Q: How does a small protein grip a surface where greasy tyrosine, methionine and leucine side chains lie among charged and polar ones? That is the problem on this bacterial SnoaL-like polyketide cyclase.

Target: MTTVRELIGKFETMINTADEALAAELIAEDAIFYAPTQPEPLKGSKGYLAIVYMMRSAFSDVQWHLEDCVAEQDKIAVCWTCTGTHDGNFMGHPATNKSFKVRCMNFYELRNGKFISDIGCPDILGILIQTGMIQP

Starting binder, 73 residues: SMDLSGFDPAEFAKMSDKEKLEYLLEKDDSESEDVEKFREAIEDGDIDGMKKHARNILEDNPNWFMILNVLYN

Predicted complex (target, then binder):
């Protein structure tokens, strides 16, 4: 099981540090990702990191912590705990300086040992409510 | 392209929208018609033009997503 855990460990480091060299190692340059506010695709390692940079601009201390993962062939399902402090603008909401702790579920696909897609289900509603950006 | 190596999110979060745009533009070394028109849109206060040209640039320069994020805030 060392290969899957080694890959996810590197991915965790990459997203927590915005490491461009590690992103280029892990992500296929023809991978396609979609951000919630942009209809055009974001490509490759730079496209993925653009989403990470966006998160860091709103939550300067954002971190993802691996909770568990399961893998079969070229598919990996990961459960992350995501934490941060709302100290920048997020989706039009000025900083509230409140913190959040939510779960994020991601389903990754690999090709030749590199990530080519990421279907995510982040708990955006939890972030908005916990930080007071919206009221339930 | 826009080079965000060394990006400091805590310092960026403290910036005004204008400061954020200037910071991000300073990190971009590309020269294109859309980049020139983006700069003209800033001088003219043309928010819709800024968004339009940033979206065109985004296709080949994914870090321009950061500029769009500032503009839609």
């Amino acid at each position: 099981m060392t290969t899957v855990r080694e890959l996810i460990g590197k991915f965790e480091t990459m997203i927590n540090t915005a490491d461009e060299a590690l992103a280029a190692e892990l992500i296929a340059e023809d991978a396609i990702f979609y951000a919630p506010t942009q209809p055009e695709p974001l490509k490759g390692s730079k496209g993925y990191l653009a989403i990470v940079y966006m998160m860091r601009s709103a939550f300067s201390d954002v971190q993802w912590h691996l909770e568990d993962c399961v893998a079969e062939q070229d598919k990996i399902a990961v459960c992350w705990t995501c934490t941060g402090t709302h100290d920048g603008n997020f989706m039009g909401h000025p900083a509230t300086n409140k913190s959040f702790k939510v779960r994020c579920m991601n389903f990754y696909e690999l090709r030749n040992g590199k990530f080519i897609s990421d279907i995510g289900c982040p708990d955006i509603l939890g972030i908005l409510i916990q930080t007071g950006m919206i009221q339930p | 392209s826009m080079d965000l190596s060394g990006f400091d999110p805590a310092e960026f979060a403290k910036m005004s929208d204008k400061e954020k745009l200037e910071y991000l533009l300073e990190k971009d070394d590309s020269e294109s018609e859309d980049v020139e028109k983006f700069r003209e849109a800033i001088e003219d206060g043309d928010i819709d033009g800024m968004k339009k040209h940033a979206r065109n640039i985004l296709e080949d320069n994914p870090n321009w997503f950061m500029i769009l994020n500032v503009l839609y805030n």

A: It has to cover nonpolar surface without stranding polar groups that would otherwise bond with water. Every structure and outcome here comes from computation, not experiment. Each variant carries one replacement and is compared with the reference, the best design up to that point.

Q: Does A13I, in the binder's first helix, favour or disfavour binding?

A: It is predicted to favour binding. Ala13 only grazes the target's Ser57, Asp87 and Gly88, whereas Ile13 rests against them and Ser60 too. The larger side chain probably fills space that a methyl group leaves open. This variant becomes the reference.

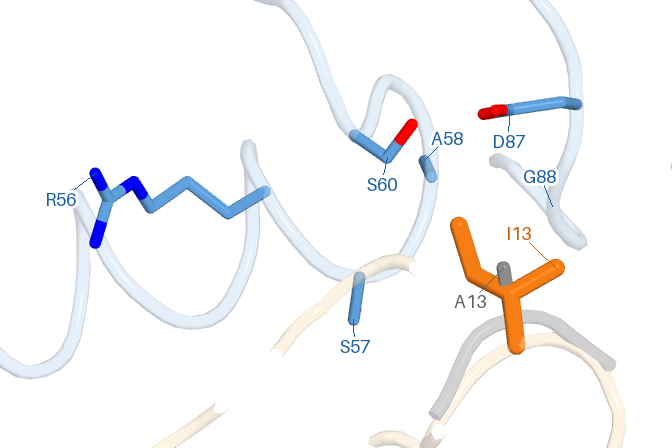
A13I near target Ser57, Ser60, Asp87 and Gly88, with the old side chain gray, the new one orange and target residues blue. Dashes in these pictures mark polar contacts in a single prediction; the text counts only contacts that most of the models share.

Q: How would you classify binding after N69Q, in the fifth helix: increased, decreased or unchanged?

A: Sharply decreased, by prediction. The binder's Asn69 lies against target Met54. Glutamine keeps the amide but holds it a carbon farther out, and no reliable complex emerges. The extra length may fit poorly.

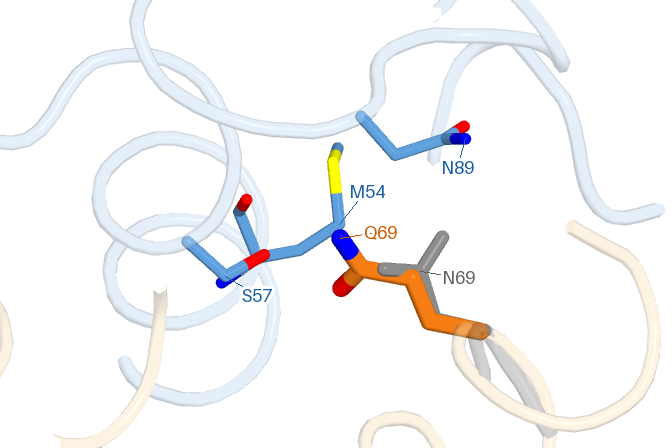
N69Q overlaid on the reference pose, with target Met54, Ser57 and Asn89.

Q: True or false: A10K, in the first helix, would cost some binding.

A: False; it is predicted to gain binding. Ala10 and Lys10 both just brush the target's Ser60, so the contacts don't explain the gain. Lys10 joins Ile13 in the reference.

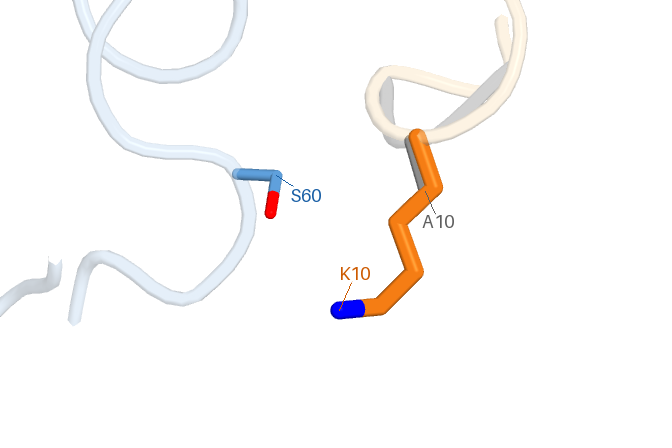
A10K beside target Ser60.

Q: Does R55W, in the fourth helix, help or hinder binding?

A: It is expected to hinder it severely. The binder's Arg55 pairs with target Glu40 in the starting design, though it has no stable partner in this reference. With tryptophan, the binder's placement becomes uncertain. A bulky neutral ring may be a poor substitute for a flexible positive charge near that acid.

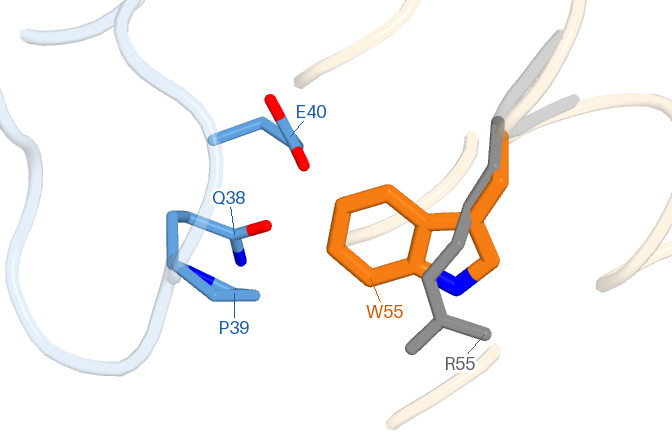
R55W with target Gln38, Pro39 and Glu40.

Q: With Lys10 now present, does N69Q increase binding, decrease it or leave it unchanged?

A: Predicted binding decreases. This time there is a modelled complex to inspect: Gln69 lies against target Met54 just as Asn69 does, and the binder's Leu58 gains contact with target Glu40. Those contacts don't account for the loss, but both backgrounds prefer the shorter amide.

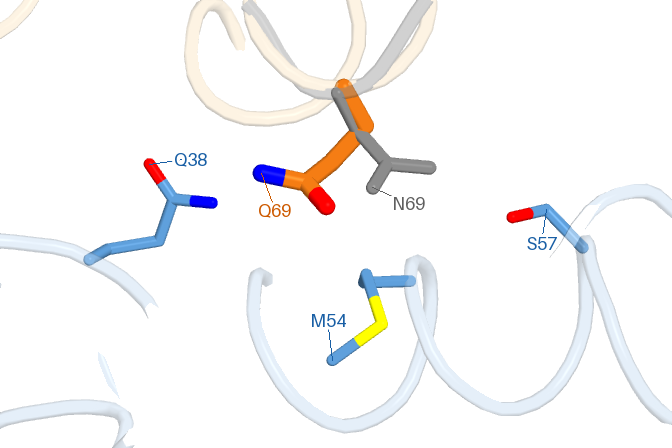
N69Q with target Gln38, Met54 and Ser57.

Q: Is it true that P9Y, in the first helix, would give up some binding?

A: True, and the predicted loss is large. The binder's Pro9 nestles against target Arg56 and Ser60, while the tyrosine variant has no dependable docked structure. Proline's compact ring and restricted backbone may both matter here, and tyrosine offers neither.

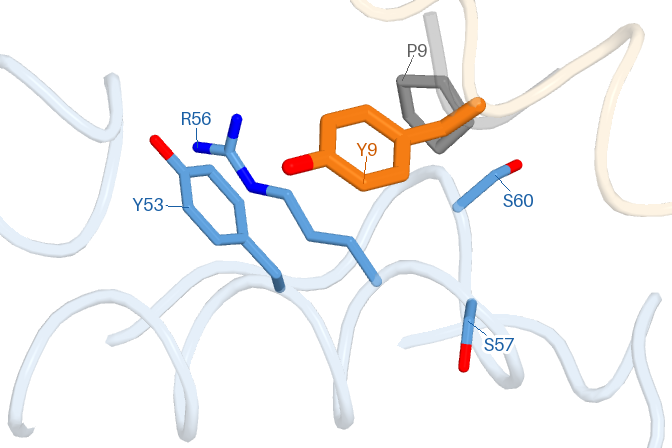
P9Y with target Tyr53, Arg56, Ser57 and Ser60.

Q: Is N73T, at the binder's C-terminus, favourable or unfavourable for binding?

A: Neither, in the prediction. Asn73 and Thr73 both touch the target's Asn89, so either small polar side chain seems adequate at the chain's end. The reference keeps asparagine.

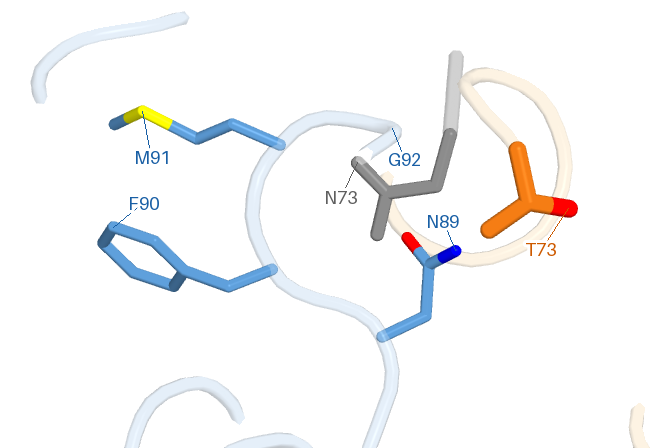
N73T with target Asn89, Phe90, Met91 and Gly92.

Q: Which way does binding move with M66I, in the fifth helix, if at all?

A: Computed binding decreases. The binder's Met66 spans target Tyr53 and Met54, but Ile66 keeps only Tyr53. Isoleucine is also hydrophobic, yet it is shorter and branches next to the backbone, so it probably lacks methionine's flexible reach.

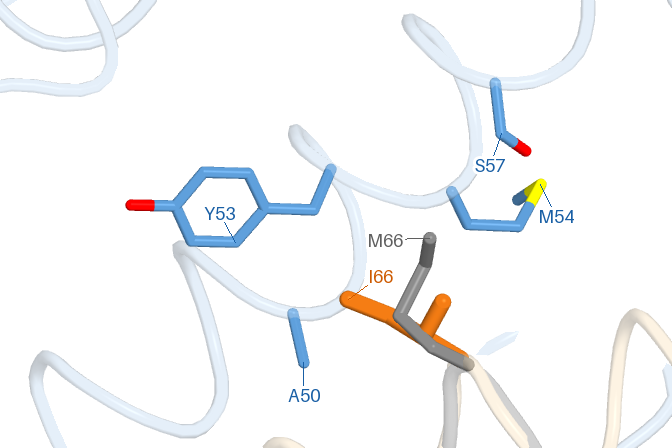
M66I with target Ala50, Tyr53, Met54 and Ser57.

Q: True or false: F65E, one residue earlier, would weaken binding.

A: True; the prediction is a heavy loss. The binder's Phe65 sits among target Ala35, Gln38, Leu42, Ala50 and Met54, a largely nonpolar patch. The glutamate variant finds no convincing position on the target. It likely suffers twice, losing the ring's surface and bringing a charge where little can compensate for shedding water.

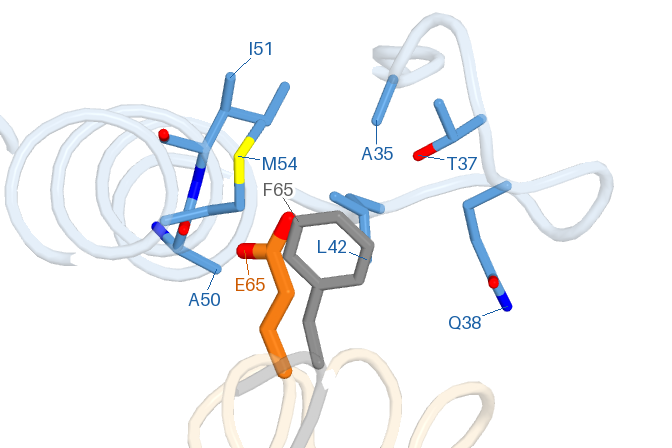
F65E overlaid on the reference pose, with target Ala35, Gln38, Leu42, Ala50 and Met54.

Q: Does F7V, in the loop before the first helix, favour or disfavour binding?

A: It strongly disfavours binding in the model. The binder's Phe7 leans on target Tyr53, and with valine the complex is no longer well defined. Valine is probably too short to replace that contact between aromatic side chains.

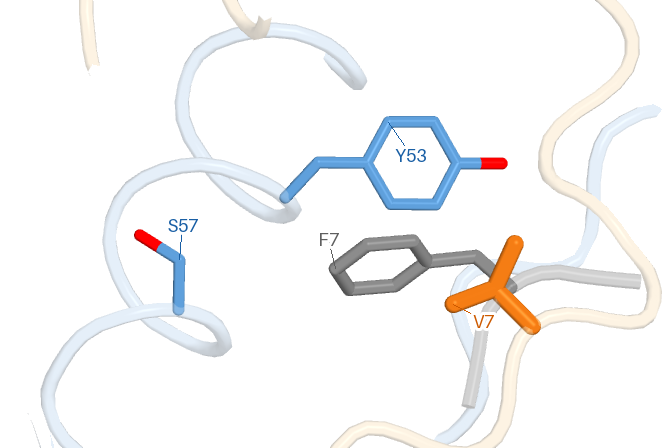
F7V with target Tyr53 and Ser57.

Q: After L58N, in the fourth helix, is binding increased, decreased or unchanged?

A: Decreased, as modelled. The binder's Leu58 rests on target Gln38 and Leu42; Asn58 hydrogen-bonds to Gln38 but leaves Leu42. Other contacts shift too: the binder's Pro62 moves from target Lys46 and Gly47 to Leu42, its Asn73 leaves target Asn89, its Asn63 meets target Lys46, and its Ser5 backbone bonds to target Glu20. The new hydrogen bonds apparently don't repay the lost packing.

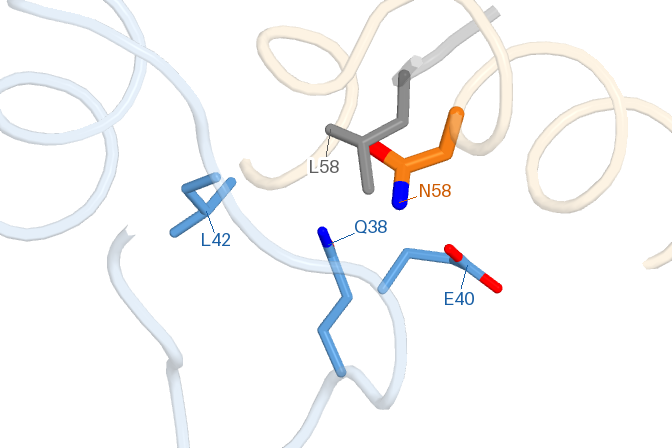
L58N with target Gln38, Glu40 and Leu42.

Q: Would S5G, in the opening loop, cost the binder some binding?

A: No; binding is predicted to be retained, at about the same level. Ser5 skims target Glu20 and Tyr53, and Gly5 skims only Glu20. The serine side chain seems to contribute little, and the reference stays as it is.

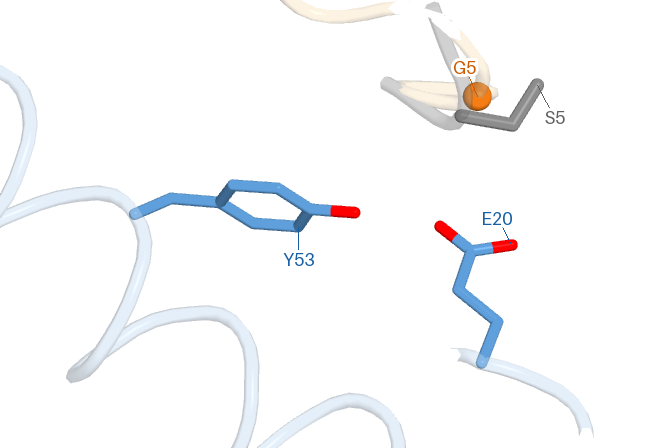
S5G with target Glu20 and Tyr53.

Q: Does N69L work for or against binding?

A: Against it, by prediction. Like Asn69, Leu69 touches target Met54, but the binder's Met66 loses that residue. New contacts from the binder's Arg55 to target Gln38 and from its Asn63 to target Tyr53 don't make up the difference. Since glutamine also falls short, this position may need both asparagine's small size and its polarity.

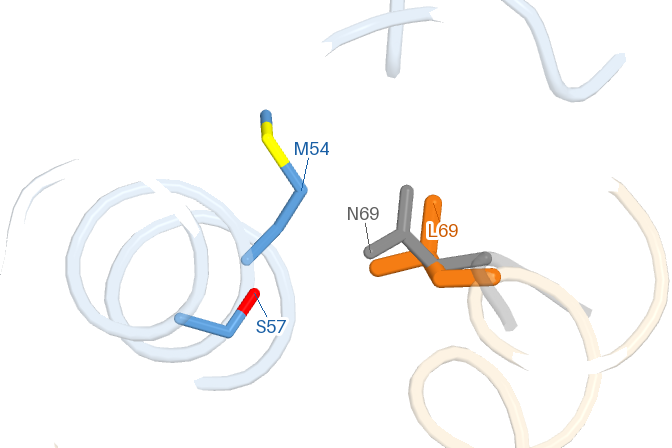
N69L with target Met54 and Ser57.

Q: How would you classify the effect of R55I on binding?

A: As a predicted decrease. Neither Arg55 nor Ile55 holds a lasting contact with the target here, so direct contacts give no explanation. Isoleucine and tryptophan both remove a positive charge near target Glu40, which may be their shared drawback.

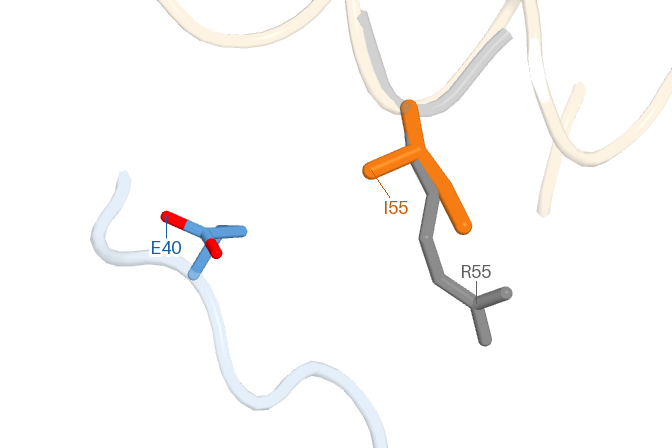
R55I near target Glu40.

Q: True or false: K10Y would sacrifice some binding.

A: True, a great deal of it in the prediction. The binder's Lys10 only brushes target Ser60, yet the tyrosine variant yields no trustworthy complex. This spot takes alanine and prefers lysine, so a broad, rigid ring may be hard to accommodate.

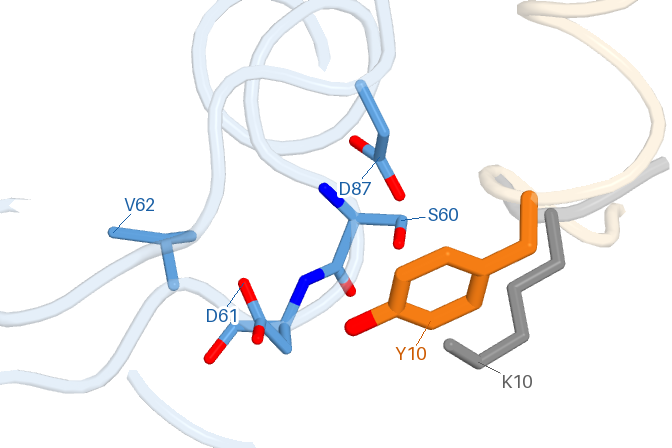
K10Y overlaid on the reference pose, with target Ser60, Asp61, Val62 and Asp87.

Q: Does L58F favour or disfavour binding?

A: It is predicted to disfavour binding strongly. Leu58 fits against the target's Gln38 and Leu42, but Phe58 leaves the binding arrangement unresolved. Taken with the asparagine result, this suggests a need for a nonpolar side chain of about leucine's size and shape.

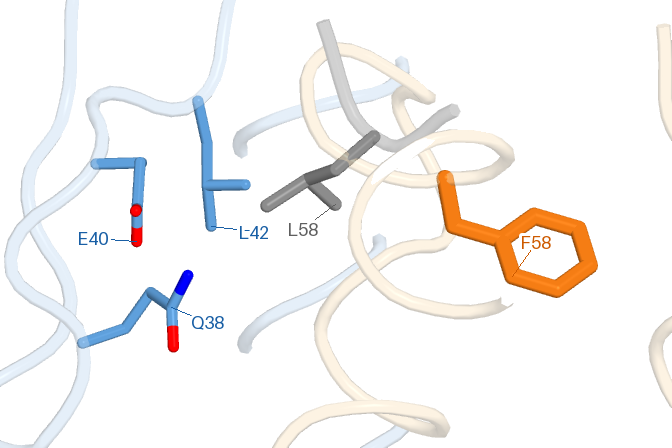
L58F overlaid on the reference pose, with target Gln38, Glu40 and Leu42.

Q: With F12M, in the first helix, does binding rise, fall or hold?

A: Computed binding falls steeply. The binder's Phe12 lies on target Ser57, and the methionine variant has no credible docked position. That modest contact hardly explains so large a loss; the ring may also brace the binder's own fold.

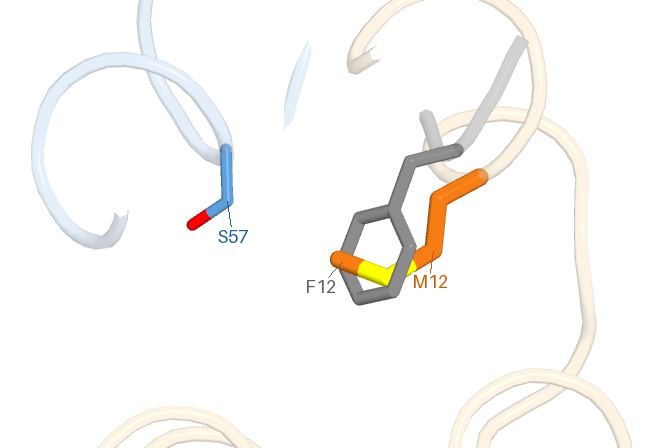
F12M beside target Ser57.

Q: True or false: N63Y, in the fifth helix, would cost some binding.

A: False; it brings a large predicted gain. Asn63 scarcely reaches the target's Lys46, Ala50 and Tyr53. Tyr63 packs against all of them, plus Leu49 and Glu20, and hydrogen-bonds to Glu20. Tyrosine plausibly suits this mixed surface because its ring covers nonpolar atoms while its hydroxyl meets the acid.

Elsewhere, the binder's Asp3 no longer sits close to the like charge of target Glu20. The binder's Leu58 gains contact with target Glu40, and its Tyr72 touches target Gln38 and hydrogen-bonds to Glu40. This variant becomes the reference.

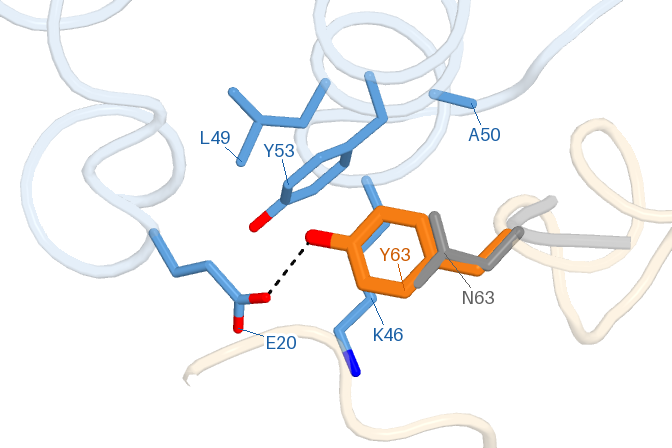
N63Y with target Glu20, Lys46, Leu49, Ala50 and Tyr53.

Q: Does M66V help or hinder binding?

A: It is expected to hinder it. Met66 presses on the target's Tyr53 and Met54, whereas Val66 only grazes them and Ala50. The salt bridge from the binder's Arg55 to target Glu40, present in this reference, disappears, as do the contacts of its Tyr72 with target Gln38 and Glu40. As with isoleucine, a short, branched side chain seems unable to fill methionine's place.

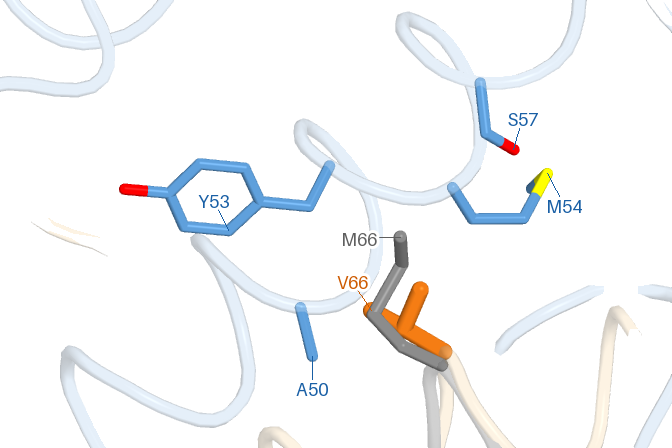
M66V with target Ala50, Tyr53, Met54 and Ser57.

Q: Which design comes out best overall?

A: The one carrying A13I, A10K and N63Y. It is predicted to bind far better than the starting design, with a confidently modelled interface.

Final binder: SMDLSGFDPKEFIKMSDKEKLEYLLEKDDSESEDVEKFREAIEDGDIDGMKKHARNILEDNPYWFMILNVLYN

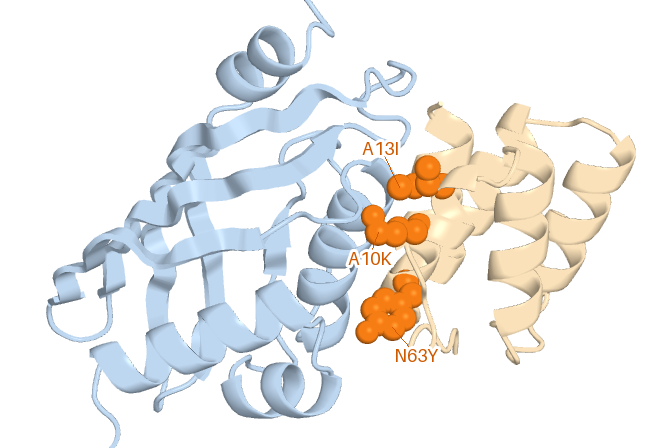
The whole final complex, with the target pale blue, the binder pale orange and the side chains that differ from the start as orange spheres.

Q: What does this target want from a binder?

A: The predictions favour close, well-shaped cover of the target helix bearing Ala50, Tyr53 and Met54. The binder's fifth helix supplies most of it: an aromatic ring at 65, a long flexible methionine at 66, and a tyrosine at 63 that also bonds to target Glu20. The binder's Phe7 adds to the cover on target Tyr53, and its Leu58 covers target Leu42. Around the target's Ser57 and Ser60, they favour a first helix with compact Pro9, aromatic Phe12 and space-filling Ile13.

At the polar margins, the final model has the binder's Lys10 hydrogen-bonded to target Ser60, its Asn69 to target Gln38, and its Arg55 and Tyr72 engaging target Glu40. Binder positions 5 and 73 tolerate the small changes tried.

The predictions argue against a negative charge at binder position 65, short branched side chains at 7 or 66, and large rings at 9, 10, 55 or 58. They also discourage giving up the ring at 12, the positive charge at 55, the nonpolar side chain at 58 or the short amide at 69. Added bulk is favoured at 13 and 63, where the original side chains fall just short of the target and larger ones settle onto it.